# A nanobody against a Micromonospora DUF5753 domain

The target is a DUF5753 domain-containing protein from an unclassified Micromonospora. The binder, a nanobody (VHH), covers a surface made of the target's N-terminal segment, a largely hydrophobic set of strands and neighbouring arginine-rich helices.

Target sequence: MLREATMLRWYEHGWVPGLLQTEAYVRAVYACNDRISTEEAERRVVRRLEQQRVLDGENLSLLVATLDESVLRRPIGGPKVMREQVLHLANLAAEHPRVRLHVVPSSAGAYAGLDGPFIIARVTGGEEVVYLDNQLLGQVVARETDIAEVRDVWEAILGEALAPQQSIDKLMEVAETWI

Starting nanobody: QVQLQESGGGLVQAGGSLRLSCAASERTLFIERIGWFRQGPGKEREFAAAITLDDGSTYYADSVKGRFTISRDNDKNTVYLQMNSLKPDDTAVYYCAAELMNLFNRPTPDNFPNYWGQGTQVTVSS

Predicted structure:
Amino acid sequence: MLREATMLRWYEHGWVPGLLQTEAYVRAVYACNDRISTEEAERRVVRRLEQQRVLDGENLSLLVATLDESVLRRPIGGPKVMREQVLHLANLAAEHPRVRLHVVPSSAGAYAGLDGPFIIARVTGGEEVVYLDNQLLGQVVARETDIAEVRDVWEAILGEALAPQQSIDKLMEVAETWI
Amino acid sequence: QVQLQESGGGLVQAGGSLRLSCAASERTLFIERIGWFRQGPGKEREFAAAITLDDGSTYYADSVKGRFTISRDNDKNTVYLQMNSLKPDDTAVYYCAAELMNLFNRPTPDNFPNYWGQGTQVTVSS
Repeated sequence: MLREATMLRWYEHGWVPGLLQTEAYVRAVYACNDRISTEEAERRVVRRLEQQRVLDGENLSLLVATLDESVLRRPIGGPKVMREQVLHLANLAAEHPRVRLHVVPSSAGAYAGLDGPFIIARVTGGEEVVYLDNQLLGQVVARETDIAEVRDVWEAILGEALAPQQSIDKLMEVAETWI
Repeated sequence: QVQLQESGGGLVQAGGSLRLSCAASERTLFIERIGWFRQGPGKEREFAAAITLDDGSTYYADSVKGRFTISRDNDKNTVYLQMNSLKPDDTAVYYCAAELMNLFNRPTPDNFPNYWGQGTQVTVSS
């Protein structure tokens, strides 16, 4: 259960992380999926918004998200949806005590995270679990040697990312480009 | 990898009861649902019951509703299927299955189990 996480480290290079999506962005994500019915798309929207309550729970102390700059520039749902979404990220980063965002700027070029998104979750007691994305099925990784490799990738990504305030400034800059 | 291990299958007379268990080998942190599927002789595998881990919501196929009860141990990675009023038509291999949360906008339909147990035989004699 995601509510058991005490800390989340979330890297994305394609989508805004699901816990940080606006309703309009969520709807746009599922509107482009012709493999599901309209009814199924609505259920996914509702479920995604329900999952976001983790941010309001007492167990989560910190969510750190690292976002490739291209996430902020992909026109999902059009300029209005993206402007709202990027401003929402900036507001979360500035105002939410348990959300920290880092943007990896395009100037970083090639870096370790480009192979795919992932989540590192910590639970009470300090144990960690990794969730990896793929096109068919997600994969949960619990073997310590594999988790250690993903932690190394996370550190490499952070080394390329902007500091928190610089990331807020970047988010505001990108939001202004969405007209 | 999440590994699922079923137990509790066996031979029972019609009208009897069995309780199946499904233990997950790893944390259920990213698991959306755990459920049971069954495959009778010469039949397609079919859904029987499922429980959503976050809120405990339960779902049943019409063929088992009122006779089967799915539950979980709140402090453990174990899900139970209590099967009452068993009929010969309930004879099947019962598979535990787990569905991961869709946190990454996967394009496949929801309710697609990511992990499957090896199955446990339930035989209901006349």

Nothing is measured in a lab: the structures and the effect of each change are computed predictions. Numbering is sequential along each chain and follows no antibody scheme. Each trial modifies the reference, meaning the best design so far. Changed residues are the binder's, and their contact partners are the target's.

## CDR3 between strands and helices

Trial 1 makes L100N and M101Q. L100 rests on Y131, G138 and V140, while M101 touches M1 and L2 and hydrogen-bonds through its backbone to Y131. The predicted consequence is weakened binding, and the reference stays. N100 gains a hydrogen bond to the G138 backbone but leaves V140, and Q101 keeps only its backbone bond. Polar amides probably cover this hydrophobic patch poorly, though either change could be responsible.

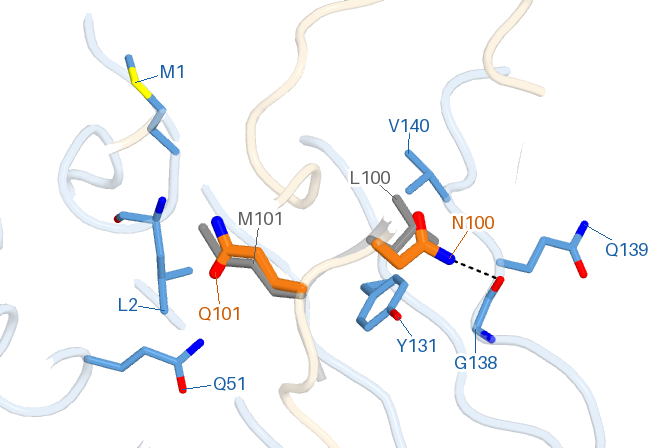
L100N and M101Q near target M1, L2, Y131 and V140, with old side chains gray, new ones orange and target residues blue. In every panel, a dashed line is a polar contact in that particular model; the discussion ignores those that don't recur across predictions.

Trial 2 makes N105L, replacing an asparagine that lies against target W15 and V29 and hydrogen-bonds to R48. Introduced into the reference, it produces a predicted loss in binding and is dropped. Leucine touches more of the target, adding Y30, but cannot make the hydrogen bond. The site seems to value a polar group over extra packing.

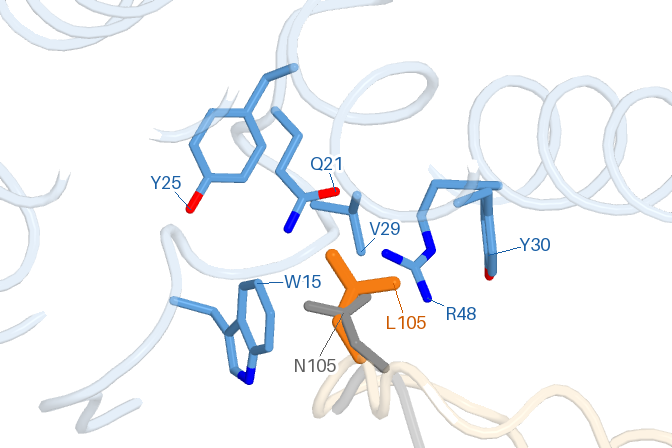
N105L beside target W15, V29, Y30 and R48.

Trial 3 pairs R27E in CDR1 with F104I. R27 forms salt bridges with E4 and E127 and touches V123; F104 sits on P117, F118, I119, Y131 and D133. Modelled engagement of the target persists about unchanged, and neither change is kept. E27 moves to A142, and I104 retains P117, Y131 and D133. The contacts do not explain why losing the salt bridges costs so little.

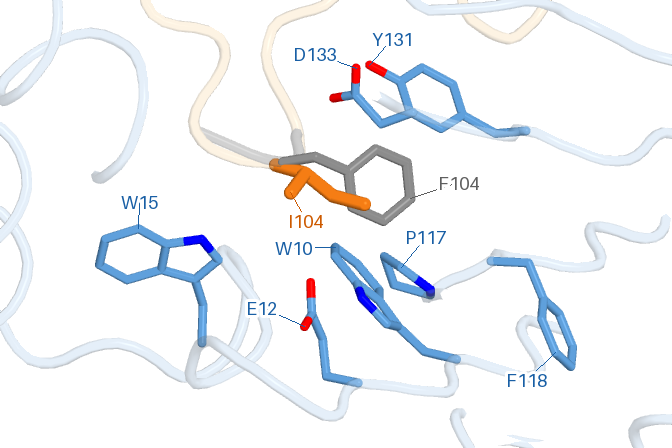
F104I among target P117, F118, Y131 and D133.

Trial 4 combines E26M in CDR1 with N102D. E26 touches A142, and N102 makes only a backbone hydrogen bond to R48. The predicted consequence is strengthened binding, so this variant becomes the reference. M26 extends onto V140, while D102 adds salt bridges to R44 and R48 and a hydrogen bond to Y30. An acid between arginines and a nonpolar chain on a valine are both plausible gains, and this trial cannot separate them.

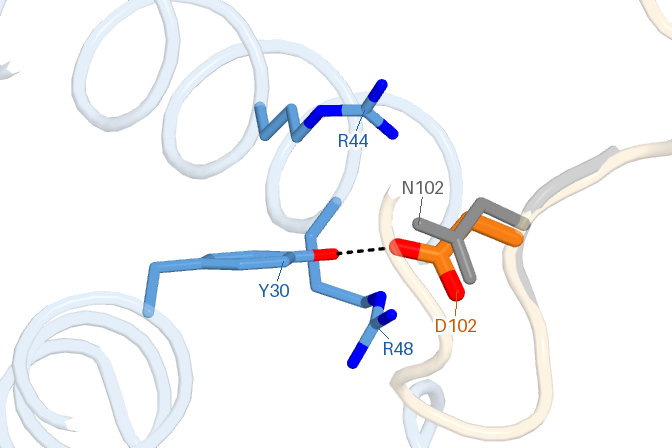
N102D with target Y30, R44 and R48.

## CDR1 and the target's N-terminus

Trial 5 makes L29F and, in CDR2, L53V. L29 pairs its backbone with M1 and L2 and also lies against E4, A121 and V123; L53 touches M1. The pair produces no net change in predicted binding and is set aside. F29 adds A5 but loses the backbone bond to L2, and V53 hardly reaches M1. Small gains and losses may cancel.

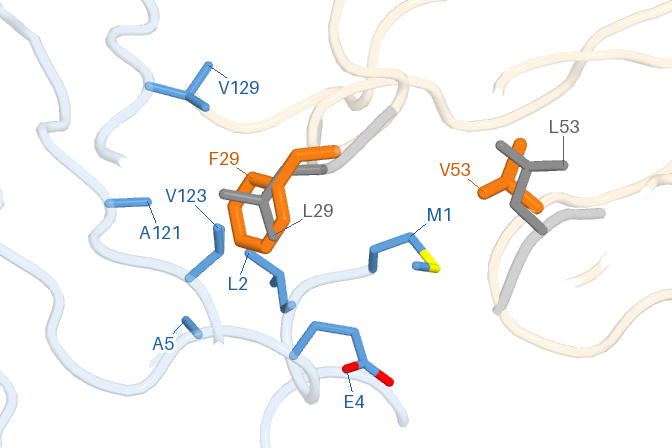
L29F and L53V near target M1, L2, A5 and V123.

Trial 6 makes L29V alone, at the same leucine between the N-terminal segment and the strands. Modelled engagement intensifies, and the change joins the reference. Valine keeps the backbone bonds to M1 and L2 and packs against L2, A5, A121, V123 and V129. Binder V2 now reaches V140, and binder R27 bonds to the T124 backbone. Since phenylalanine is tolerated, the gain probably reflects how valine seats the loop more than simple relief of crowding.

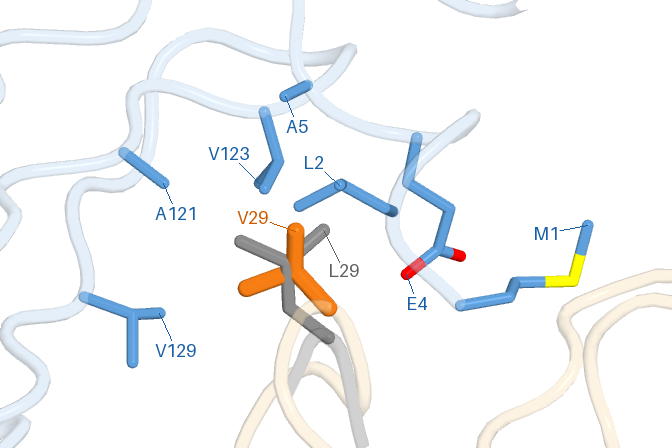
L29V among target L2, A5, A121, V123 and V129.

Trial 7 makes V29I and L53R. Binder V29 has the contacts just described, and L53 now only grazes M1. The predicted consequence is weakened binding, and both are discarded. I29 loses A121 and the backbone bond to L2, while R53 lies against M1. Isoleucine's extra carbon may unseat the loop, but the arginine could also contribute.

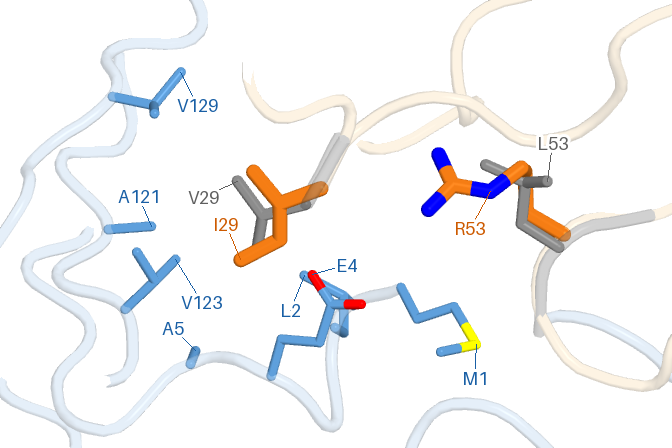
V29I and L53R near target M1, L2, A121 and V129.

Trial 8 makes R27K and, in CDR3, Y115Q. R27 bridges to E4 and E127, touches V123 and bonds to the T124 backbone; Y115 bonds to the V140 backbone. Together they produce no net change in predicted binding, and the reference stands. K27 retains only V123 and Q115 has no lasting contact, while binder T28 and V29 pick up hydrogen bonds to E4. As in trial 3, the salt bridges at position 27 look dispensable.

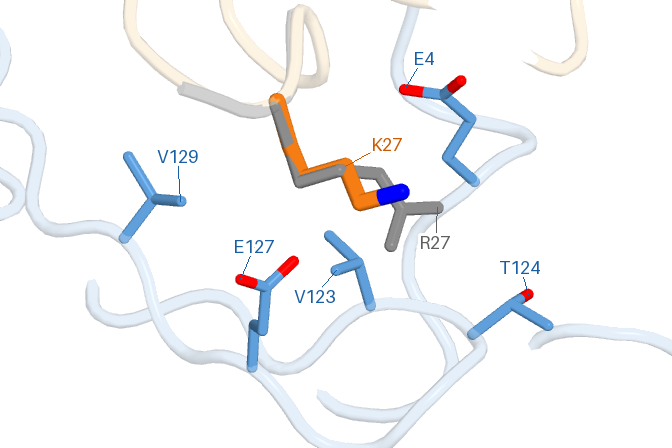
R27K near target E4, V123, T124 and E127.

## CDR3 along the helical face

Trial 9 makes D110N. In the reference, D110 forms a salt bridge with R43 but also sits near the like charge of E40. Modelled engagement is essentially unchanged, so the aspartate stays. N110 makes no persistent contact, and removing an attraction along with a repulsion plausibly evens out.

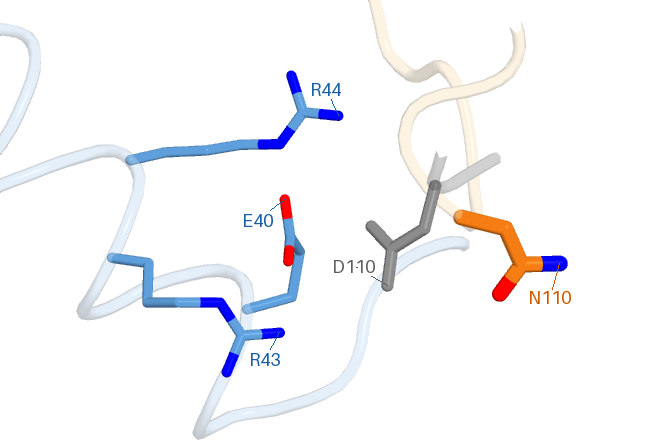
D110N near target E40, R43 and R44.

Trial 10 pairs M26L in CDR1 with N105H. M26 covers V140 and A142, and N105 still touches target W15 and V29 and bonds to R48. The predicted consequence is preserved binding, and neither is adopted. L26 keeps only A142. H105 retains the packing, adds Y30 and hydrogen-bonds to N33 in place of R48. Set beside N105L, this suggests that position 105 needs a hydrogen bond but can vary its partner.

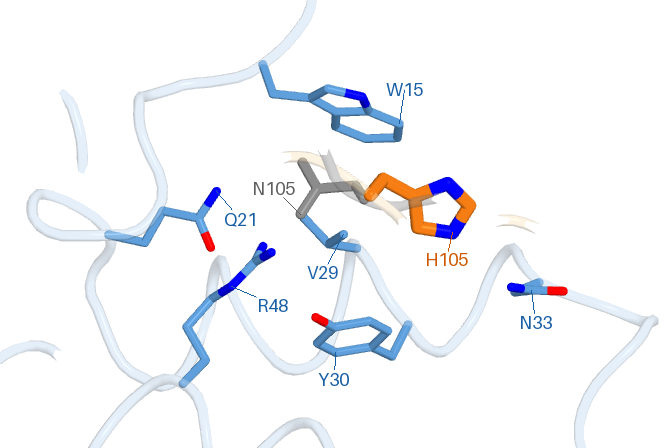
N105H among target W15, V29, Y30, N33 and R48.

Trial 11 makes L103F and P109D. L103 nestles against W10, I119 and Y131, whereas P109 only brushes R35. The pair produces a predicted gain in binding and becomes the reference. F103 keeps the leucine's partners and also reaches L2 and Q51. D109 touches I36 and hydrogen-bonds to the backbones of R35 and S37, although it lies near E40. Elsewhere, binder V29 loses its backbone bonds to M1 and L2. The ring may fill its pocket better, and removing proline frees a backbone NH for bonding; either could account for the gain.

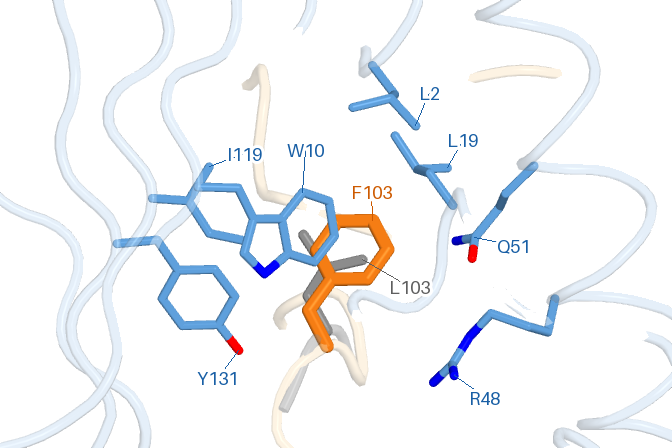
L103F among target L2, W10, Q51, I119 and Y131.

Trial 12 makes P107Y. The proline lies against Y30, I36 and R44, with a backbone hydrogen bond to N33. Modelled engagement holds about level, and the proline is retained. Tyrosine preserves the N33 bond and exchanges Y30 for E40, while binder D102 loses its salt bridge to R44. The site apparently has room for a larger ring without rewarding it.

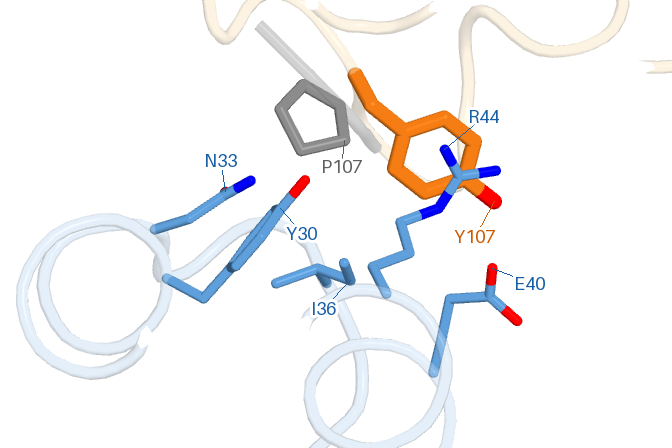
P107Y near target Y30, N33, I36, E40 and R44.

Trial 13 tries P107Y together with D102N. P107 has the same contacts as before, and D102 engages Y30, R44 and R48. The predicted consequence is weakened binding, so the reference is unchanged. N102 keeps just the backbone bond to R48, and Y107 shifts toward N33, D34 and R35. Because P107Y alone is neutral, the lost charge at 102 is the likely cause.

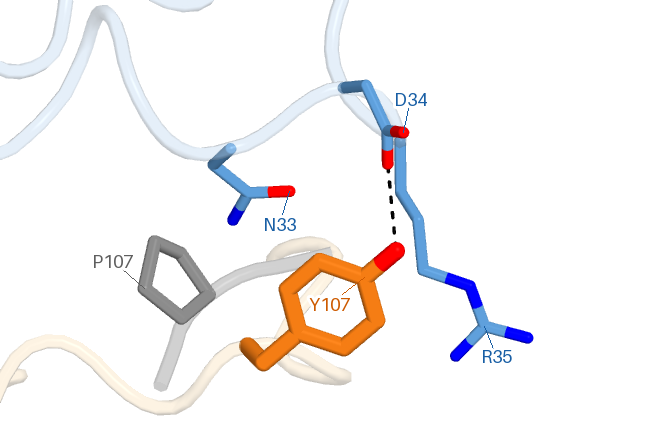
P107Y near target N33, D34 and R35, with the old binder laid onto the new pose.

## CDR1 and CDR3 across the interface

Trial 14 makes E32D in CDR1 along with D102N. E32 lies against R47, forms a salt bridge with it and hydrogen-bonds to Q51; D102 holds Y30, R44 and R48. The pair produces a large loss in predicted binding and is rejected. The shorter D32 keeps the salt bridge but misses Q51, and N102 again has only its backbone bond. The drop exceeds that of trial 13, suggesting that glutamate's reach matters too, though E32D is not tested alone.

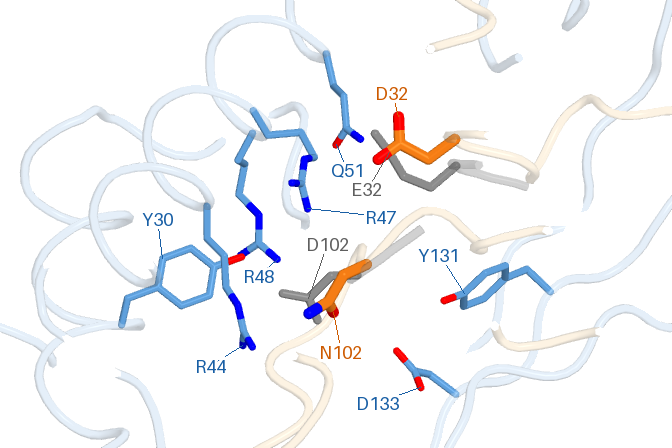
D102N and E32D near target Y30, R44, R47, R48 and Q51.

Trial 15 makes E99S and P107H in CDR3. E99 has only marginal contact with R44, while P107 rests on Y30, I36 and R44 and bonds to N33. Modelled engagement wanes, and neither change is kept. S99 has no stable partner, H107 merely skims L137, and binder D109 loses I36 and its backbone bond to R35. This stretch of the loop seems to pull away. Tyrosine is tolerated at 107, so losing proline is unlikely to be the whole reason.

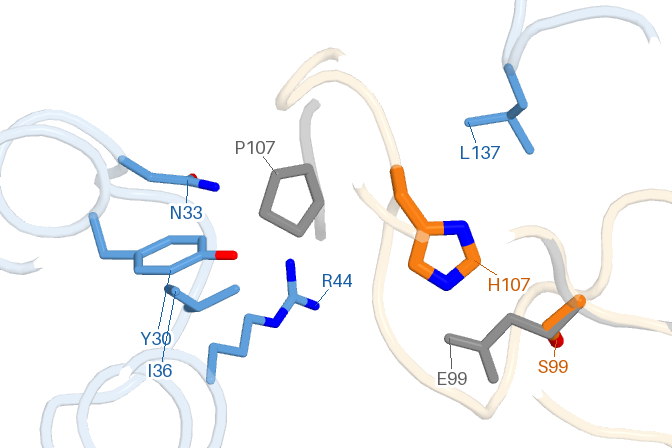
P107H and E99S near target Y30, N33, I36, R44 and L137.

Trial 16 makes V29I and F30I in CDR1. Binder V29 contacts L2, A5, A121, V123 and V129, and F30 spreads over I119, A121, V129, V130, Y131 and V140. The predicted consequence is greatly weakened binding, and the reference stays. I29 touches only M1, I30 keeps only Y131 and V140, and binder Q1 and V2 let go of V140. CDR1 appears to lose its hydrophobic footing on the strands. V29I also features in the loss in trial 7, so the blame cannot go to F30I alone.

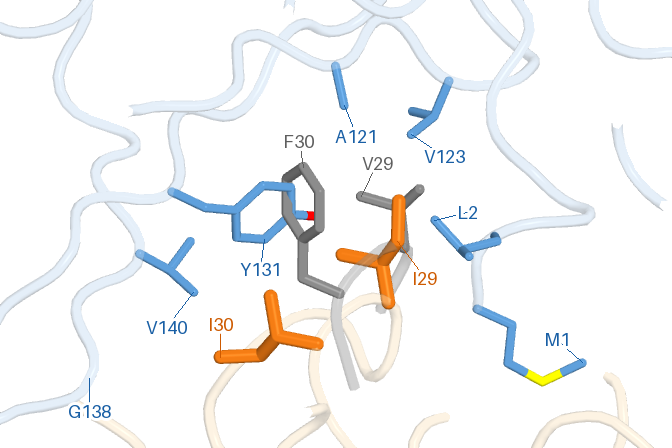
V29I and F30I near target M1, A121, V123, Y131 and V140.

## The whole interface

The best design is the reference from trial 11, carrying E26M, L29V, N102D, L103F and P109D. It is predicted to bind far better than the starting nanobody, with a confidently modelled interface.

Final nanobody: QVQLQESGGGLVQAGGSLRLSCAASMRTVFIERIGWFRQGPGKEREFAAAITLDDGSTYYADSVKGRFTISRDNDKNTVYLQMNSLKPDDTAVYYCAAELMDFFNRPTDDNFPNYWGQGTQVTVSS

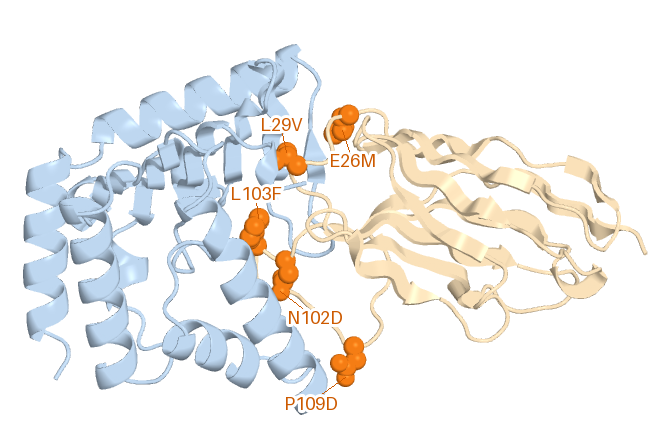
The final complex, with the target pale blue, the binder pale orange and side chains that differ from the start as orange spheres.

Over the target's strands and N-terminal segment, the predictions favor well-fitted hydrophobic side chains: valine at binder position 29, phenylalanine at 30 and 103, and nonpolar residues at 100 and 101. On the helical face they favor acids that reach the target's arginines, with binder D102 meeting R44 and R48 and binder E32 meeting R47. Position 105 does best with a side chain that can hydrogen-bond, and binder P107 and D109 hold the loop against target N33 to S37. Of these preferences, only those at 29 and 105 rest on single changes; the others come from paired ones.

Binder positions 27, 104, 110 and 115 look tolerant of the substitutions tried. The predictions argue against neutralizing 102, a purely hydrophobic residue at 105, and the variants that put isoleucine at 29 or 30, amides at 100 and 101, a shorter acid at 32, or serine at 99 with histidine at 107.